Designing a minibinder against a Pseudomonadaceae PemK/MazF toxin

The target was a PemK/MazF family toxin from a type II toxin-antitoxin system of Pseudomonadaceae: MPLPFYPPPGQIVVCDFEGMKAPEIVKRRPAIVISPKLRGRKGLCTVVPISTTEPHREMEHHFRLRIEPALPNPYGAQDVWVKCDMVYTVCFERLNLPWGKDGSGKRQFVNQHVSADDLQAIQRCMLAALGFGELARYL

The starting design was a minibinder of 63 residues in three helices: MDEDFFEEFRDYTNTELVIVVIALYVEKLYADKTKGGKPDPEDIFDEAREAIEAILRRKEEED

Folding the sequences together gives this model.
């Protein structure tokens, strides 16, 4: 089911990466929306994925993020890594809000964002990871 | 520069401008590869930098 709204920068979503090819991400993962809405850009969103796997020391393109409060299972890990070198433009059909069941067993969708400071840090990390580090001076 | 393109970004913050232009150029690179093209990532980077700097320069001149 597509998102009920255009996700703003910093929105935490679950993205289905099915159909992409390794070493791209090929499974469902939480992700951070990094770009604002652009009028001429229909049904597309730019995201960076979240991983619970600690990166190799040689990979400086991951940002350590603490998610507070925890997302519903299976995405409940709070200390995670944003893979800022893996920038994806995806259609809204790939995106959902994280969700969990309440005490009555009914689905409850979570509308959660990273902080403004974390979003800026993620964006700076992305610029560096993509070779655009000098552009950070405009941020 | 296309005037419609500039007008789209006139009211963006510098952060929004940088991020959106980079996202559009990454999307362009992906679209060109899907059509069987072989885009050079370095050329795409240079185009993005030039577009960002042109917009920023023009915004500064209008102030």
């Amino acid at each position: 089911m597509p998102l009920p709204f255009y996700p703003p920068p910093g929105q935490i979503v679950v993205c289905d990466f099915e159909g992409m090819k390794a070493p791209e991400i090929v499974k469902r993962r939480p992700a951070i929306v990094i770009s604002p809405k652009l009028r001429g850009r229909k049904g597309l969103c730019t995201v960076v994925p979240i991983s619970t796997t600690e990166p190799h020391r040689e990979m400086e393109h991951h940002f350590r993020l603490r998610i507070e409060p925890a997302l519903p299972n299976p995405y409940g890990a709070q200390d995670v890594w944003v893979k800022c070198d893996m920038v994806y433009t995806v259609c809204f059909e790939r995106l959902n809000l994280p969700w969990g069941k309440d005490g009555s067993g009914k689905r409850q969708f979570v509308n959660q964002h990273v902080s403004a400071d974390d979003l800026q840090a993620i964006q700076r990390c992305m610029l560096a990871a993509l070779g655009f580090g000098e552009l950070a001076r405009y941020l | 520069m296309d005037e419609d393109f500039f007008e789209e970004f006139r009211d963006y913050t510098n952060t929004e401008l940088v991020i959106v232009v980079i996202a559009l150029y990454v999307e362009k690179l992906y679209a060109d590869k899907t059509k069987g093209g072989k885009p050079d990532p370095e050329d795409i980077f240079d185009e993005a930098r030039e577009a960002i700097e042109a917009i920023l320069r023009r915004k500064e001149e209008e102030d």

The site on the target included a loop running from Ile34 to Arg41, strand residues such as Thr46 and Thr89, and a largely hydrophobic helical region from Gln123 to the C-terminal Leu139. The binder's first helix lay against the loop, its second crossed the site, and its third met the C-terminal region. All structures and binding effects here came from computation, not measurement. Each step changed the incumbent, the best design up to that point, and was judged against it.

In step 1, Leu56→Met left predicted binding about the same. The binder's Leu56, in the third helix, had rested against the target's Tyr138. Methionine is similarly hydrophobic, which may explain the tolerance, but the variant could not be placed reliably. The starting design remained the incumbent.

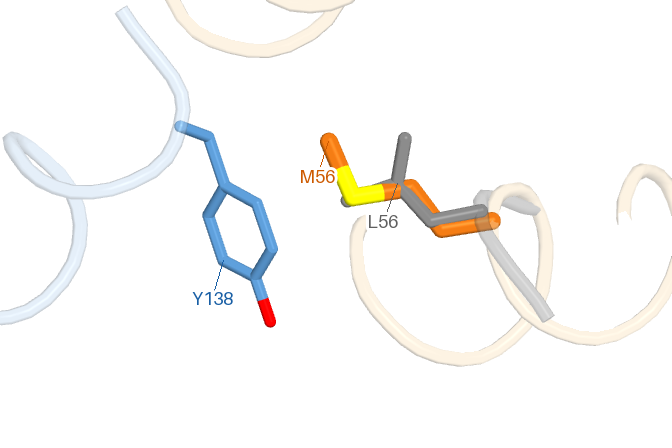
Leu56→Met beside the target's Tyr138, with the old side chain gray, the new one orange and target residues blue. Here and below, any dashes link polar atoms that lie close in one sampled model; only those that persist from model to model count as bonds in the text.

Step 2, Tyr12→Ala/Ile22→Lys/Leu56→Met, was computed to be unfavorable and was dropped. The binder's Tyr12, in the first loop, had hydrogen-bonded to the backbone of the target's Lys37, while Ile22, in the second helix, had touched the target's Phe132 and Leu135. The new pose was uncertain. Losing a ring and putting a charge against a greasy surface were both plausible costs.

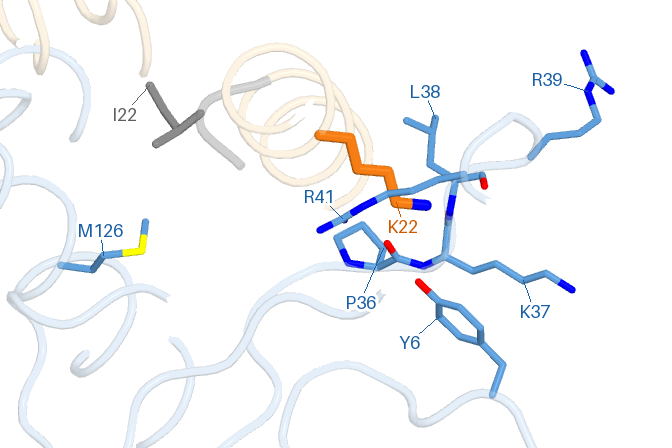
Ile22→Lys, with the variant overlaid on the earlier pose, and target residues including Pro36, Leu38 and Met126.

With Tyr12→Ile alone in step 3, computed binding went down, and the tyrosine stayed. Isoleucine has neither a ring nor a hydroxyl to reach the backbone of the target's Lys37. With no dependable pose, it was unclear which loss mattered.

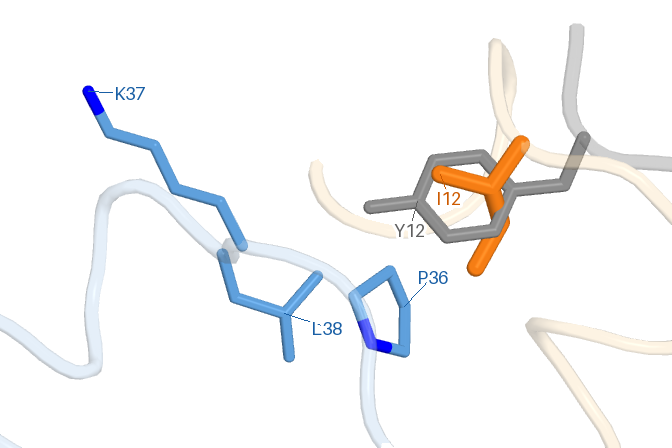
Tyr12→Ile with the target's Pro36, Lys37 and Leu38.

Step 4, Glu53→Leu, was computed to be roughly neutral and was not adopted. In the third helix, the glutamate had made a salt bridge to the target's Arg137 and a hydrogen bond to Tyr138. Leucine instead lay against the target's Leu135 and Tyr138, apparently an even trade of polar contacts for nonpolar ones.

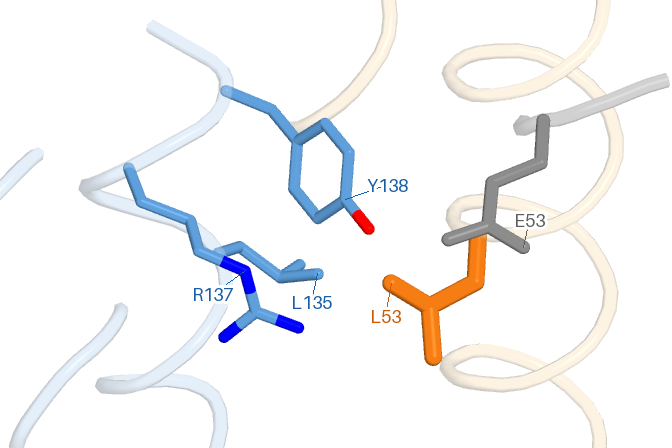
Glu53→Leu with the target's Leu135, Arg137 and Tyr138.

Predicted binding was weaker for Ile22→Trp/Arg49→Met/Glu53→Met, so step 5 was discarded. The methionines removed the charges that had paired the third helix with the target's Glu134 and Arg137, and tryptophan may have been too bulky beside the target's Phe132. No trustworthy pose emerged to test either idea.

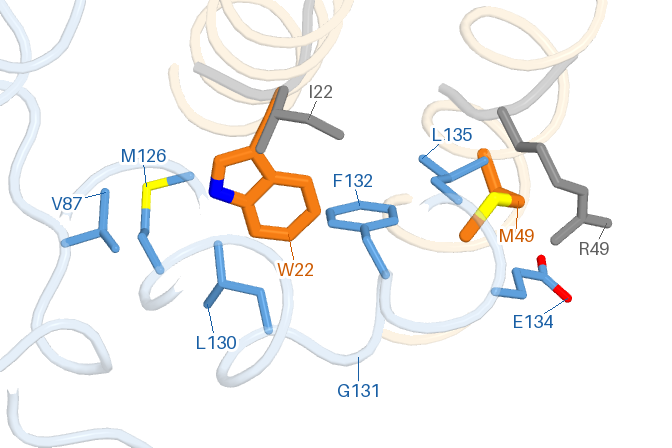
Ile22→Trp and Arg49→Met with target residues including Leu130, Phe132, Glu134 and Leu135.

Step 6, Glu8→Arg/Glu27→Asp/Phe45→His, was computed to be favorable and became the incumbent. In the first helix, Arg8 gave up the glutamate's salt bridge to the target's Arg39 but still bonded to that residue's backbone and touched Leu38. In the second, Asp27 kept the salt bridge to the target's Arg41 and added a hydrogen bond to Thr89. In the third, His45 preserved ring contact with the target's Phe132 while bonding to the backbone of Gly131. The new hydrogen bonds may have helped, though no change was tested alone.

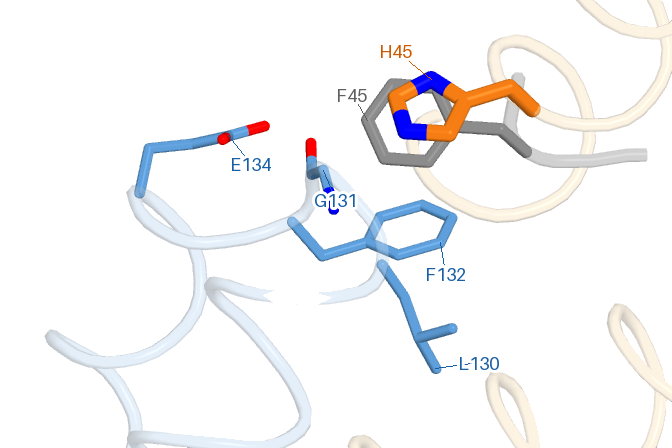
Phe45→His with the target's Leu130, Gly131, Phe132 and Glu134.

Computed binding hardly moved with Asn14→Gln/Ile19→Leu/Arg49→Leu in step 7, and the incumbent stood. In the second helix, Gln14 reached the target's Tyr138, which asparagine had only grazed. Leu19 kept the target's Ser35 and Gln123, exchanging Met126 for Pro36 and Leu139. Leu49 lost the arginine's bonds to the target's Gly131 and Glu134 but lay against Phe132 and Leu135. Gains and losses may have canceled.

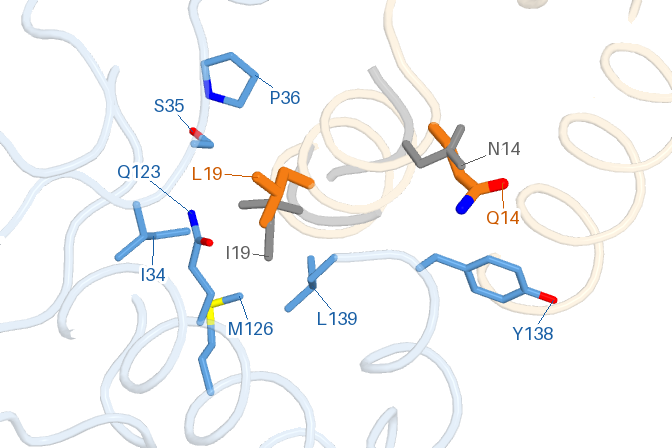
Ile19→Leu and Asn14→Gln with target residues including Ser35, Pro36, Gln123 and Tyr138.

Step 8, Val20→Ala, made little difference to predicted binding and was not kept. The smaller side chain, in the second helix, still touched the target's Pro36 but no longer reached Leu38. The binder's Tyr12 picked up Leu38, perhaps compensating.

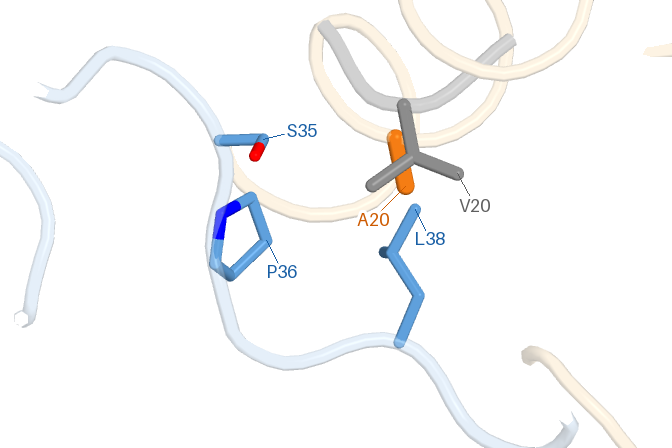
Val20→Ala with the target's Ser35, Pro36 and Leu38.

In step 9, Glu7→Met/Asp11→Ser/Ile19→Glu sent computed binding sharply down and was rejected. The binder's Glu7 had only brushed the target's Arg39, but Asp11 had formed a salt bridge with it. Ile19 had nestled against the target's Ser35, Gln123 and Met126, where a carboxylate would probably pay heavily for shedding water. The variant's pose was unreliable, and the blame could not be divided.

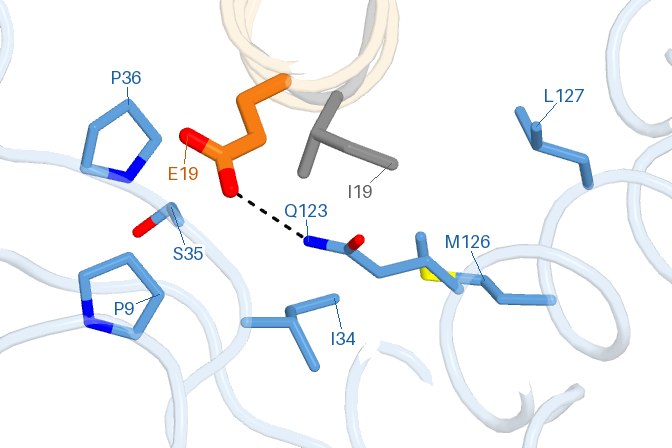
Ile19→Glu with target residues including Ile34, Ser35, Gln123 and Met126.

Predicted binding was stronger with Tyr12→Phe/Tyr30→Gln/Glu53→Leu, which made step 10 the incumbent. Phe12 gave up hydrogen bonds to the backbone of the target's Lys37 and Arg39 and settled against Leu38. Read alongside step 3, this suggested that the ring mattered more than the hydroxyl. In the second helix, Gln30 bonded to the backbone of the target's Thr89, where tyrosine had made no lasting contact. Leu53 traded the salt bridge to the target's Arg137 for packing against Tyr138. That change had been neutral alone on the starting design, but its share here was unknown.

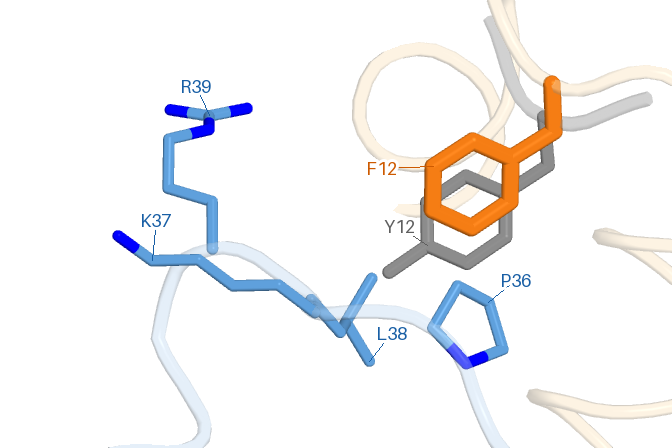
Tyr12→Phe with the target's Pro36, Lys37, Leu38 and Arg39.

Step 11, Arg8→Gln/Glu16→Val/Gln30→Trp, was computed to be strongly unfavorable and was set aside. It replaced binder residues that had touched the target's Leu38 and Arg39, Pro36, and Thr89, respectively. Tryptophan may have been unable to reproduce the glutamine's backbone hydrogen bond, but without a credible pose this remained conjecture.

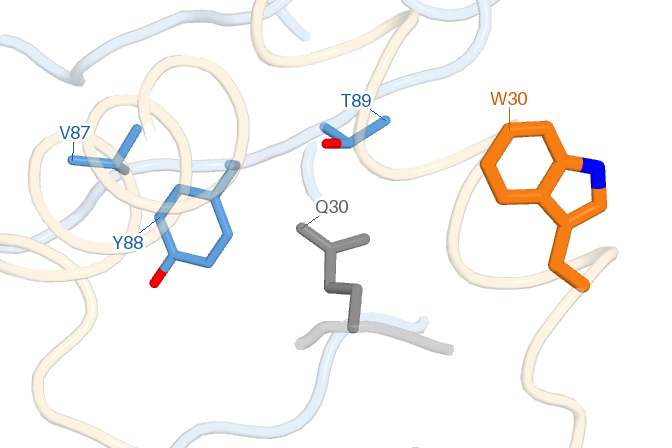
Gln30→Trp, with the variant overlaid on the earlier pose, and the target's Val87, Tyr88 and Thr89.

Computed binding went down with Ile19→Gly in step 12, so isoleucine was retained. It had fitted against the target's Ile34, Ser35, Gln123 and Leu139, whereas glycine scarcely reached the surface. Glycine also destabilizes helices. Together with steps 7 and 9, this pointed to a need for a substantial hydrophobic side chain.

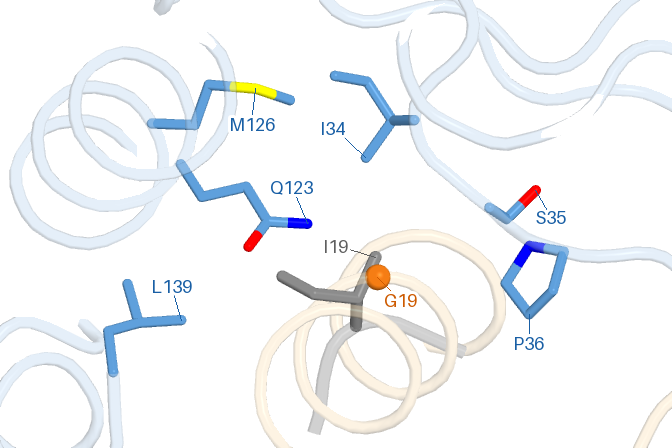
Ile19→Gly with target residues including Ile34, Ser35, Gln123 and Leu139.

Step 13 repeated Val20→Ala, and predicted binding was much stronger, giving a new incumbent. Alanine again kept the target's Pro36 and let go of Leu38. Now the binder's Phe12 gained Pro36 and Arg8 packed against the target's Arg39, although Ile19 and Ala23 lost touch with the target's Leu139 and Thr46. A smaller residue may have let the target's loop sit closer, but the contacts did not fully explain so large a gain. The contrast with step 8 showed that a change's computed effect could depend on the surrounding sequence.

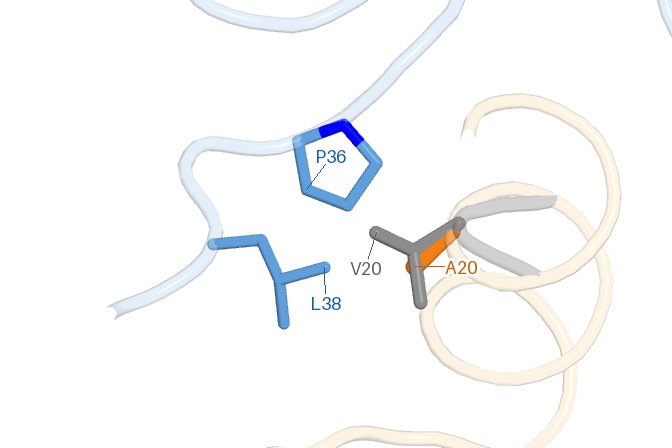
Val20→Ala with the target's Pro36 and Leu38.

Thr15→Ser, in step 14, left computed binding essentially level and was not carried forward. Near the start of the second helix, both residues touched the target's Leu139, so the threonine's methyl group appeared dispensable.

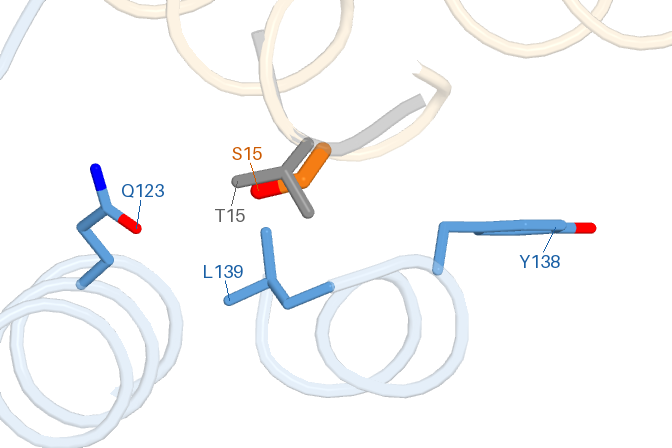
Thr15→Ser with the target's Gln123, Tyr138 and Leu139.

For Asp40→Leu/Ala48→Trp/Arg49→Leu in step 15, predicted binding was far weaker, and the incumbent held. The binder's loop position 40 had no stable contact before or after. Ala48, in the third helix, had touched the target's Phe132, but tryptophan found no steady partner. Leu49 again lost the bonds to the target's Gly131 and Glu134 while touching Phe132 and Leu135. Since step 7 had tolerated that leucine, the bulky tryptophan was a reasonable suspect, though not an isolated one.

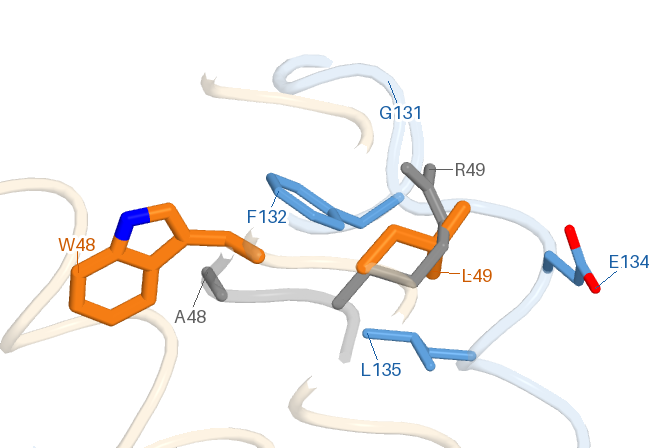
Arg49→Leu and Ala48→Trp with the target's Gly131, Phe132, Glu134 and Leu135.

Step 16, Asp2→Val/Thr15→Ser/Lys38→Asp, was computed to be very unfavorable and was dropped. Ser15 still met the target's Leu139 and had been harmless alone, which implicated the other changes or the combination. Yet the binder's loop positions 2 and 38 made no persistent target contact in either design. The binder's Arg8 and Phe9 slipped off the target's Leu38, hinting at an indirect effect on the first helix.

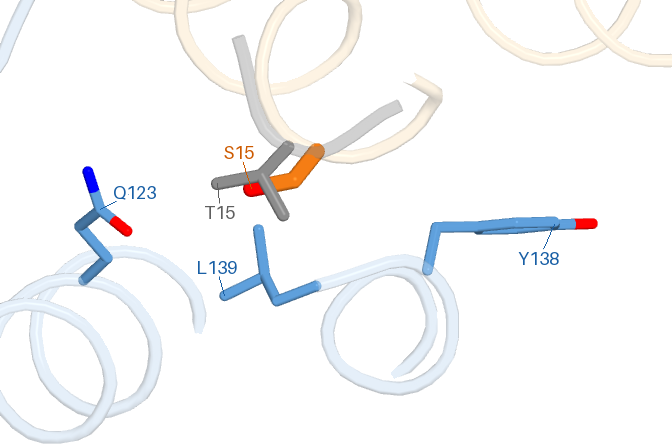
Thr15→Ser with the target's Gln123, Tyr138 and Leu139.

With Val18→Ile/Glu42→Gln/Leu56→Met in step 17, computed binding fell steeply, and the variant was rejected. In the second helix, Ile18 kept the target's Leu139 but exchanged Leu127 for Tyr138, while the neighboring Ile19 lost the target's Ser35 and Pro36. The binder's position 42 had no steady contact either way, and Met56 touched the target's Tyr138 as leucine had. The larger residue at 18 may have displaced the helix, but it was never tested alone.

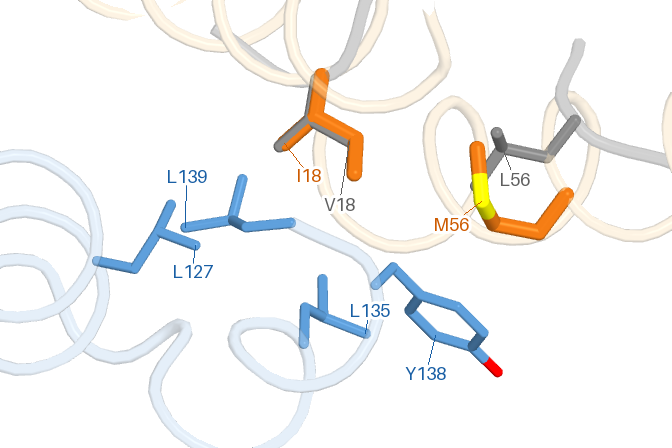
Val18→Ile and Leu56→Met with the target's Leu127, Leu135, Tyr138 and Leu139.

The best design came from step 13 and carried Glu8→Arg/Tyr12→Phe/Val20→Ala/Glu27→Asp/Tyr30→Gln/Phe45→His/Glu53→Leu. Its predicted binding was much stronger than that of the starting design, and its interface was modelled with confidence: MDEDFFERFRDFTNTELVIAVIALYVDKLQADKTKGGKPDPEDIHDEAREAILAILRRKEEED

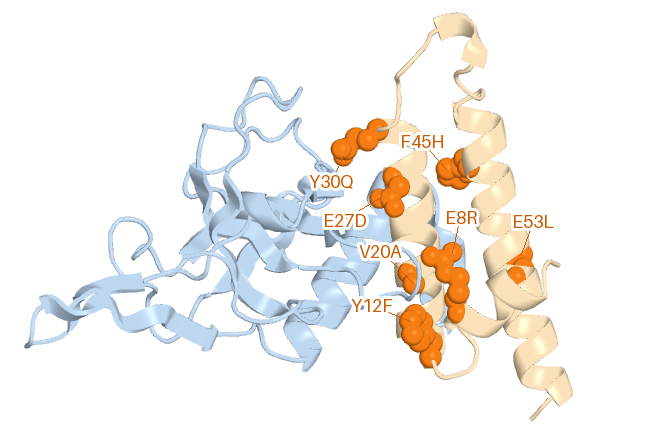
The whole final complex, with the target pale blue, the binder pale orange and side chains that differ from the start as orange spheres.

The predictions favored a hydrophobic center with closely fitted side chains. At the target's Pro36 and Leu38, that meant an aromatic ring at binder position 12, supported by Phe9 and Leu24, and a small alanine at 20 once the other changes were present. Position 19 called for isoleucine or perhaps leucine against the target's Ser35 and Gln123. The binder's Val18, Ile22, Ala48 and Ile52 covered the target's Leu127, Phe132, Leu135 and Leu139.

Around that center, the favored design used polar groups, several of them reaching the target's backbone: Arg8 to Arg39, Gln30 to Thr89, and His45 and Arg49 to Gly131. The binder's Asp27 and Arg49 paired with the target's Arg41 and Glu134. Binder positions 15, 53 and 56 appeared more forgiving.

The predictions argued most directly against glycine at binder position 19 and isoleucine at 12. On the weaker evidence of combined changes, they also discouraged charge at 19 or 22, extra bulk at 18, 22 or 48, tryptophan at 30, and the assumption that residues away from the interface could be changed freely.